# Side-chain swaps in a minibinder against a stress-response A/B barrel protein

The target is a stress-response A/B barrel domain-containing protein from Mycobacteriales.

Target sequence: MPVIHVVTFTFAPDVADEVMADLGAALDDFAPRTGAIRYYHGPDIGVRDGNAHYAVTAVFEGRNAFLDYISDPEHLRLIRDKVAPHLQSRSAVQFDVAPDGFNSPRDAAVFGSAR

Starting binder sequence: MTLEELIEELGRQFSAAPTRDKSRVHVEAMRRVAEKGKADGLSPEEIDAAQLRLLPKMLDFFAI

Structure prediction before any mutation:
Amino acid sequence: MPVIHVVTFTFAPDVADEVMADLGAALDDFAPRTGAIRYYHGPDIGVRDGNAHYAVTAVFEGRNAFLDYISDPEHLRLIRDKVAPHLQSRSAVQFDVAPDGFNSPRDAAVFGSAR
Amino acid sequence: MTLEELIEELGRQFSAAPTRDKSRVHVEAMRRVAEKGKADGLSPEEIDAAQLRLLPKMLDFFAI
């Protein structure tokens, strides 16, 4: 059963834009090796006050693929070096999505039609 | 204190730290592991591995 991962986080107030750009470049490089079917990340678009600063959202084919991602040493080094020194707060959820729970036939074809 | 005992203690200190201090405590903890590893004669690669053994104790706060 596919798993959707959603995490948002904020950085300390004095974090320079180059820190977020450096994180974004590292995530772009890592994305093909995450094991995710889809892997999106980026800064908040800035149209509403009070939002988090940055997000990762990804789709894994199952819980084991997500657990492999969490324990991947390359992922851990990225967290140690690019995230943890600057993080002020974090909020996250992972949830199961049945294949027929998608709003797009393309997404259903990608994840299969297990009913 | 052994390196493994230090890693366990630093994990407990991180868990107890207030949210606003978590990043600072993490940076200091990684520095202390590197310092202890150098004193014990570990290579940079062995120090990296030791820091990665500490990091899972912090993932509830930092995982992306």

All structures and outcomes here are computed predictions, not experimental measurements.

## 1. Mutant Q13E/A63G

The starting binder is the first reference. Its Q13, in helix 1, has no consistent target contact, while A63, in the C-terminal loop, forms a backbone hydrogen bond to target R90. Modelling says Q13E/A63G greatly strengthens the interface.

E13 likewise makes no consistent contact and G63 keeps the bond, so the contacts do not explain the gain. Glycine may let the tail settle more easily, but neither swap can be credited alone. Both carry forward as the new reference.

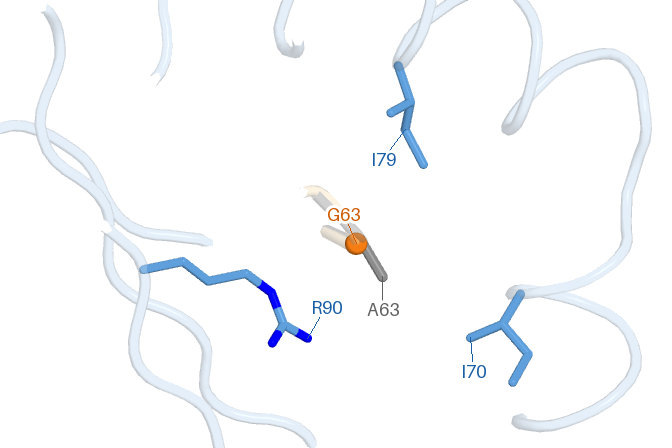
A63G with target I70, I79 and R90, showing the old side chain in gray, the new in orange and target residues in blue. In every panel, a dashed line is a polar contact in that particular model; the discussion ignores those that don't recur across predictions.

## 2. Mutant H26F

Binder H26, in helix 2, hydrogen-bonds to the backbone of target R80 and lies against R80, A84 and P85. Within the binder, the H26F change is predicted to decrease affinity for the target.

F26 touches the same three residues but cannot form the hydrogen bond, which suggests that histidine's polar ring supplies more than bulk. The reference stands.

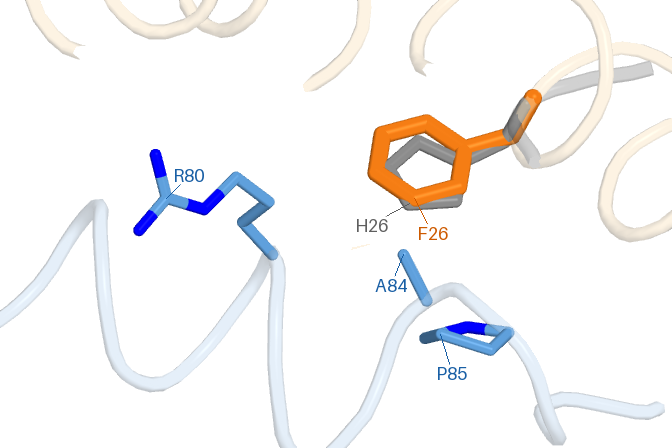
H26F with target R80, A84 and P85.

## 3. Mutant I64Y

The binder's terminal I64 nestles among target F9, L27, H75, I79 and V83, with backbone hydrogen bonds to H5 and Y69. Taken on its own, I64Y appears to disfavor predicted binding strongly.

Y64 only grazes target R90, and binder G63 loses its bond to that residue. Tyrosine is probably too large for the mostly nonpolar pocket. The swap is dropped.

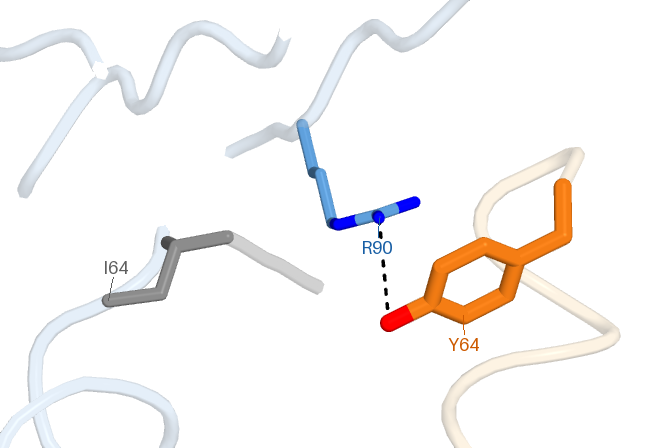
I64Y with target R90, the old binder superposed on the new pose.

## 4. Mutant F62L

Binder F62, at the end of helix 3, rests on target loop residues A84 and L87. For the F62L variant, the computed affinity declines sharply.

L62 retains target A84 but loses L87. Although still hydrophobic, leucine seems to lack the reach to span both. The reference keeps F62.

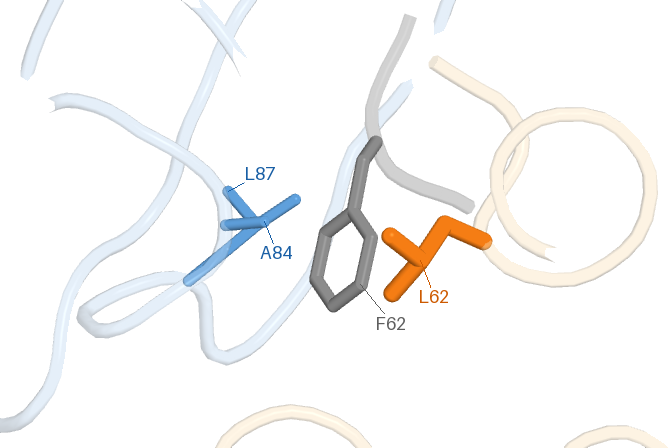
F62L with target A84 and L87, the old binder superposed on the new pose.

## 5. Mutant P56V

Binder P56 lies within helix 3 and has no lasting contact with the target. Modelling says P56V greatly strengthens the interface.

V56 just brushes target L76, and binder Q51 stops packing against target R80. These small changes hardly account for the result. A likelier cause is the removal of proline, which lacks the backbone NH needed for helical hydrogen bonding, from the helix bearing most of the interface residues. P56V joins Q13E/A63G in the reference.

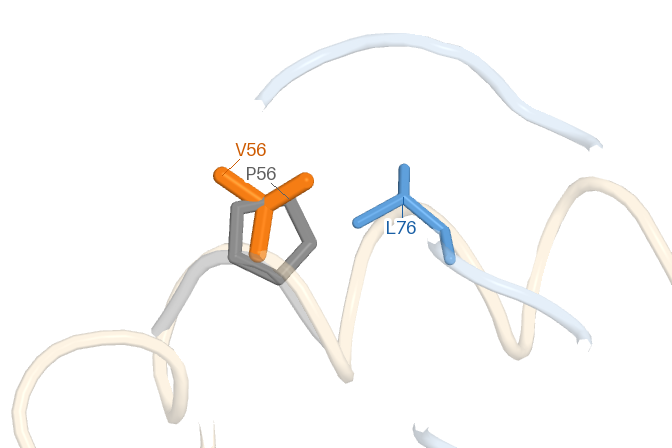
P56V with target L76.

## 6. Mutant L59Y/F61Y

In binder helix 3, L59 touches target L76 and F61 touches target L87. Within the binder, the L59Y/F61Y change is expected to decrease affinity substantially.

Y59 instead meets target A84, and Y61 meets I70 and S71. Binder S23 and Q51 gain packing with target H86 and R80, respectively, but binder S23 and D60 lose their hydrogen bonds to the target. The larger, more polar side chains may shift the binder's seating, though their separate effects are unknown. Neither is kept.

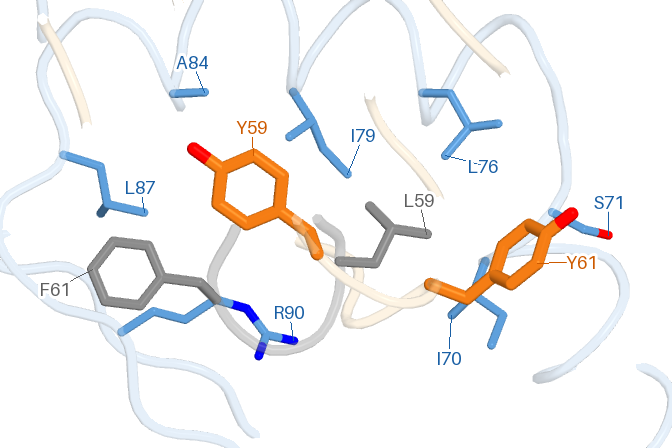
L59Y/F61Y with target I70, S71, L76, I79, A84, L87 and R90.

## 7. Mutant M30E

Binder M30, in helix 2, leans against target R80. Taken on its own, M30E appears to disfavor modelled binding strongly.

E30 still touches R80 but forms no salt bridge, while binder H26 loses its hydrogen bond and its packing with target R80 and P85. The position seems to need a nonpolar surface against the arginine, and an opposite charge is no substitute. The reference is unchanged.

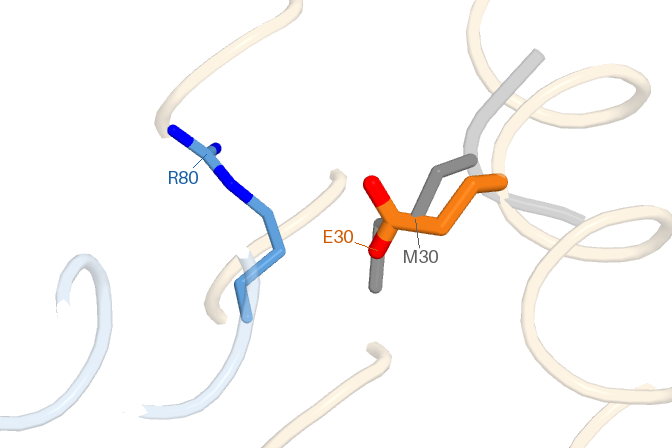
M30E with target R80.

## 8. Mutant F61H

Binder F61 makes a hydrophobic contact with target L87. For the F61H variant, the predicted affinity falls steeply.

H61 finds no stable partner. Binder S23 loses both hydrogen bonds and L59 leaves target L76, although binder T19, S23 and L52 pick up target Q88, H86 and R80, respectively. A smaller, polar ring probably holds the leucine poorly and lets the interface slip. F61 stays.

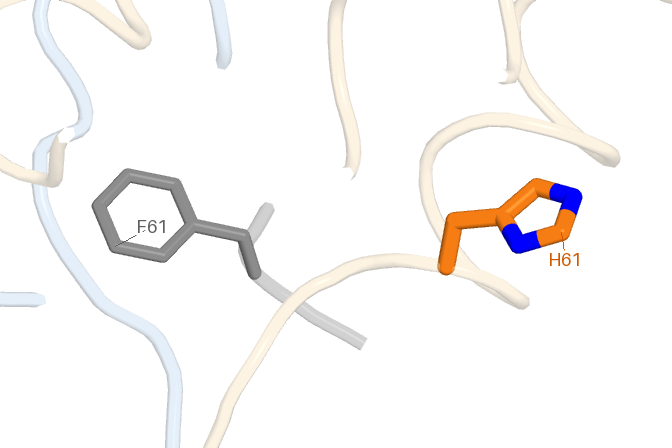
F61H with the old binder superposed on the new pose and no target residue near enough to draw.

## 9. Mutant I64A

In the current reference, binder I64 contacts target F9, L27, I79 and V83 and makes backbone hydrogen bonds to H5 and Y69. Modelling says I64A greatly weakens the interface.

A64 preserves both bonds and touches target F9, H75 and I79, but no longer reaches L27 or V83. Backbone anchoring thus seems insufficient without a side chain that fills the pocket. The swap is not retained.

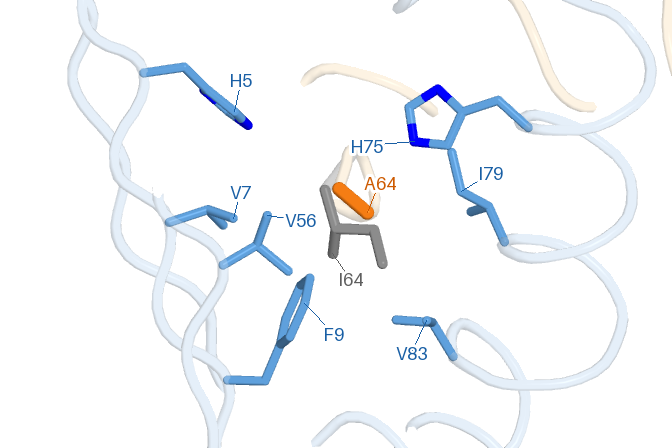
I64A with target H5, V7, F9, V56, H75, I79 and V83.

## 10. Mutant V27P

Binder V27, in helix 2, sits against target P85. Within the binder, the V27P change causes a large decrease in computed affinity.

P27 has no persistent contact. Binder S23 also loses target P85, H26 loses its bond to target R80, and I64 loses target L27. Proline probably distorts the helix that presents S23 and H26 to the target. The reference stands.

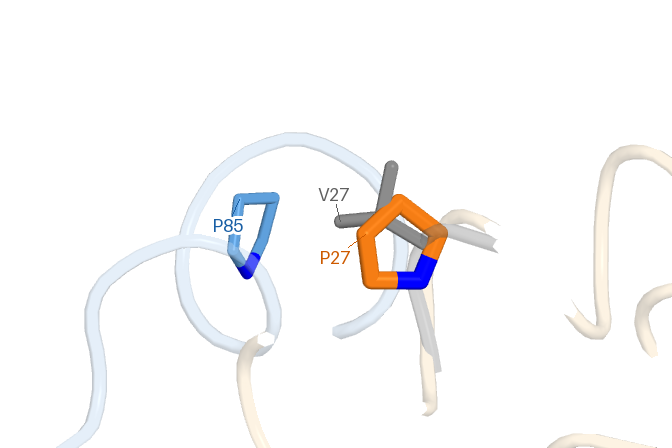
V27P with target P85.

## 11. Mutant L55V/D60E

In binder helix 3, L55 contacts target L76, I79 and R80, and D60 forms a backbone hydrogen bond to target R90. Taken as a pair, L55V/D60E appears to disfavor predicted binding strongly.

V55 keeps all three partners, whereas E60 has no regular contact. Binder Q51 and V56 gain packing with target R80 and L76, but binder L59 and I64 lose target L76 and L27. Either valine's shorter, branched shape or the missing bond could be responsible, and this mutant cannot separate them. Both swaps are dropped.

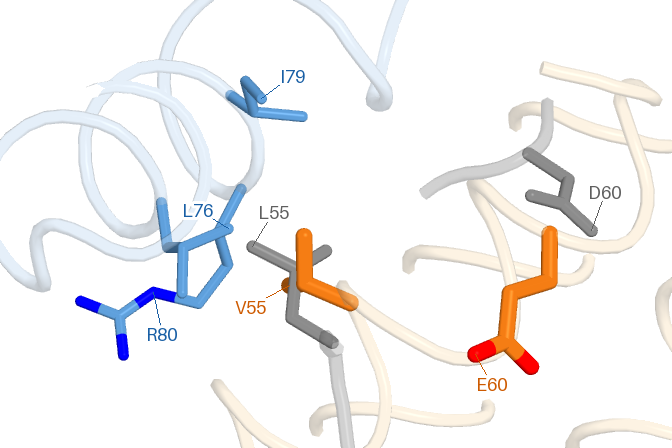
L55V/D60E with target L76, I79 and R80.

## 12. Mutant I64E

Binder I64 occupies the pocket lined by target F9, L27, I79 and V83. For the I64E variant, the expected affinity declines sharply.

E64 holds no steady contacts, even through its backbone. Burying a charged side chain among nonpolar ones is costly. Together with the tyrosine and alanine mutants, this suggests that the pocket selects for both size and hydrophobicity. I64 remains.

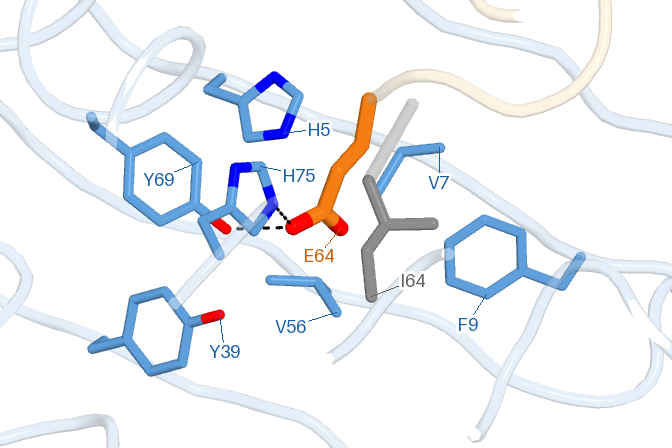
I64E with target H5, V7, F9, Y39, V56, Y69 and H75.

## 13. Mutant L52F

Binder L52, in helix 3, fits against P73, L76 and R77 on a target helix. Modelling says L52F greatly weakens the interface.

The mutant cannot be placed reliably on the target, so its contacts are unknown. A rigid ring may be too bulky here, but that is conjecture. The reference is unchanged.

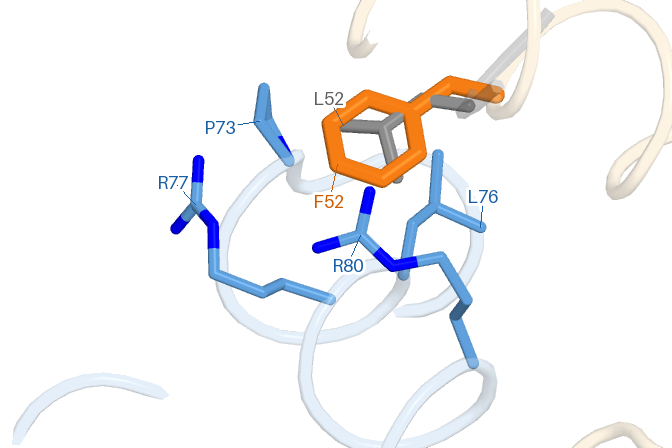
L52F with target P73, L76, R77 and R80.

## 14. Mutant S23L/F61T

Binder S23, in helix 2, hydrogen-bonds to the backbone of target A84 and L87 and touches P85, while binder F61 rests on L87. Within the binder, the S23L/F61T change is predicted to decrease affinity substantially.

No dependable bound arrangement emerges. Losing both the serine hydroxyl and the aromatic ring plausibly loosens the hold on the target loop, but each swap's share is unresolved. Neither carries forward.

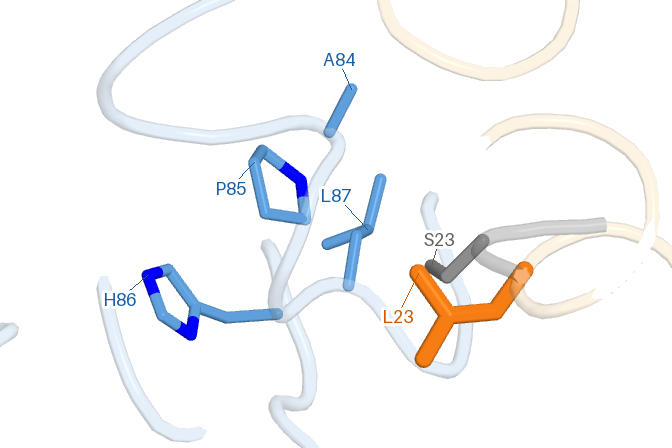
S23L with target A84, P85, H86 and L87.

## 15. Mutant L52M/I64V

Binder L52 touches target P73, L76 and R77, and binder I64 touches F9, L27, I79 and V83. Taken together, L52M/I64V appears to disfavor modelled binding strongly.

M52 trades target P73 for R80. V64 stays in the pocket and loses target L27, but adds target V56 and H75, including a backbone hydrogen bond to the latter. These contacts do not readily explain so large a loss, which may reflect a poorer fit at either position. The reference stands.

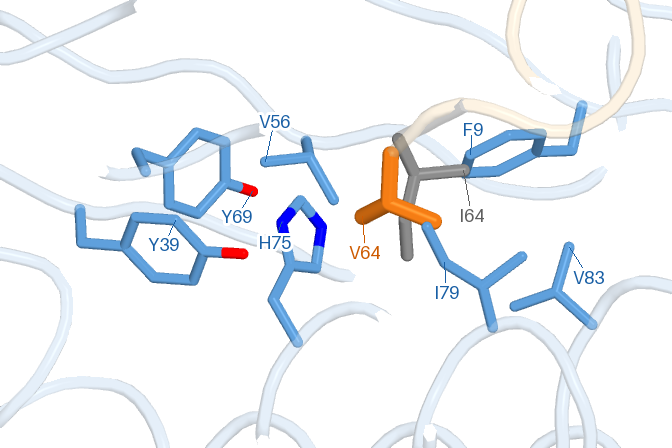
I64V with target F9, Y39, V56, Y69, H75, I79 and V83.

## 16. Mutant F62Q

The ring of binder F62 covers target A84 and L87. For the F62Q variant, the computed affinity drops steeply.

Q62 makes only glancing contact with target R90. Binder S23 gains target H86 but loses both hydrogen bonds, and binder L59 leaves target L76. As with F62L, the result suggests that this patch needs a large nonpolar ring. The swap is not kept.

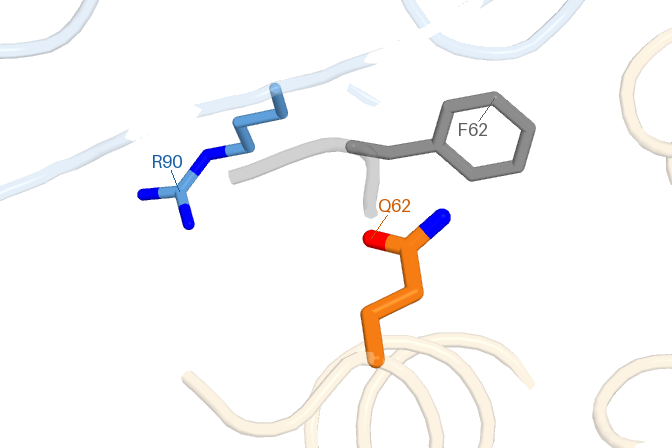
F62Q with target R90, the old binder superposed on the new pose.

## Final design and what the target favors

The best design is Q13E/P56V/A63G. Its interface is modelled with confidence, and it is predicted to bind far better than the starting binder.

Final sequence: MTLEELIEELGREFSAAPTRDKSRVHVEAMRRVAEKGKADGLSPEEIDAAQLRLLVKMLDFFGI

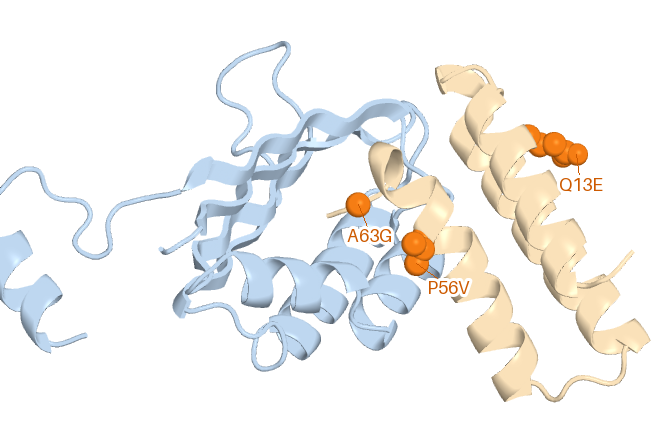
The final complex, with the target in pale blue, the binder in pale orange and side chains that differ from the start as orange spheres.

The predictions favor a terminal isoleucine at binder position 64, filling the pocket of target F9, L27, I79 and V83. At the target's A84–L87 loop they favor phenylalanines at binder positions 61 and 62, alongside V27 and the hydrogen-bonding S23. Beside target R80, they favor a hydrogen-bonding histidine at 26 and a nonpolar methionine at 30. Binder leucines 52, 55 and 59 cover the target helix around L76, although L55 and L59, like S23, are changed only in double mutants. The salt bridges from binder D48 to target R77 and R80, and the hydrogen bond from binder Q51 to R80, remain untested.

The predicted gains come from positions with little side-chain contact: replacing the helical proline at 56, and the Q13E/A63G pair. The predictions disfavor proline within a contacting helix, polar or charged groups at hydrophobic contacts, larger rings at 52 or 64, and smaller side chains at 62 or 64.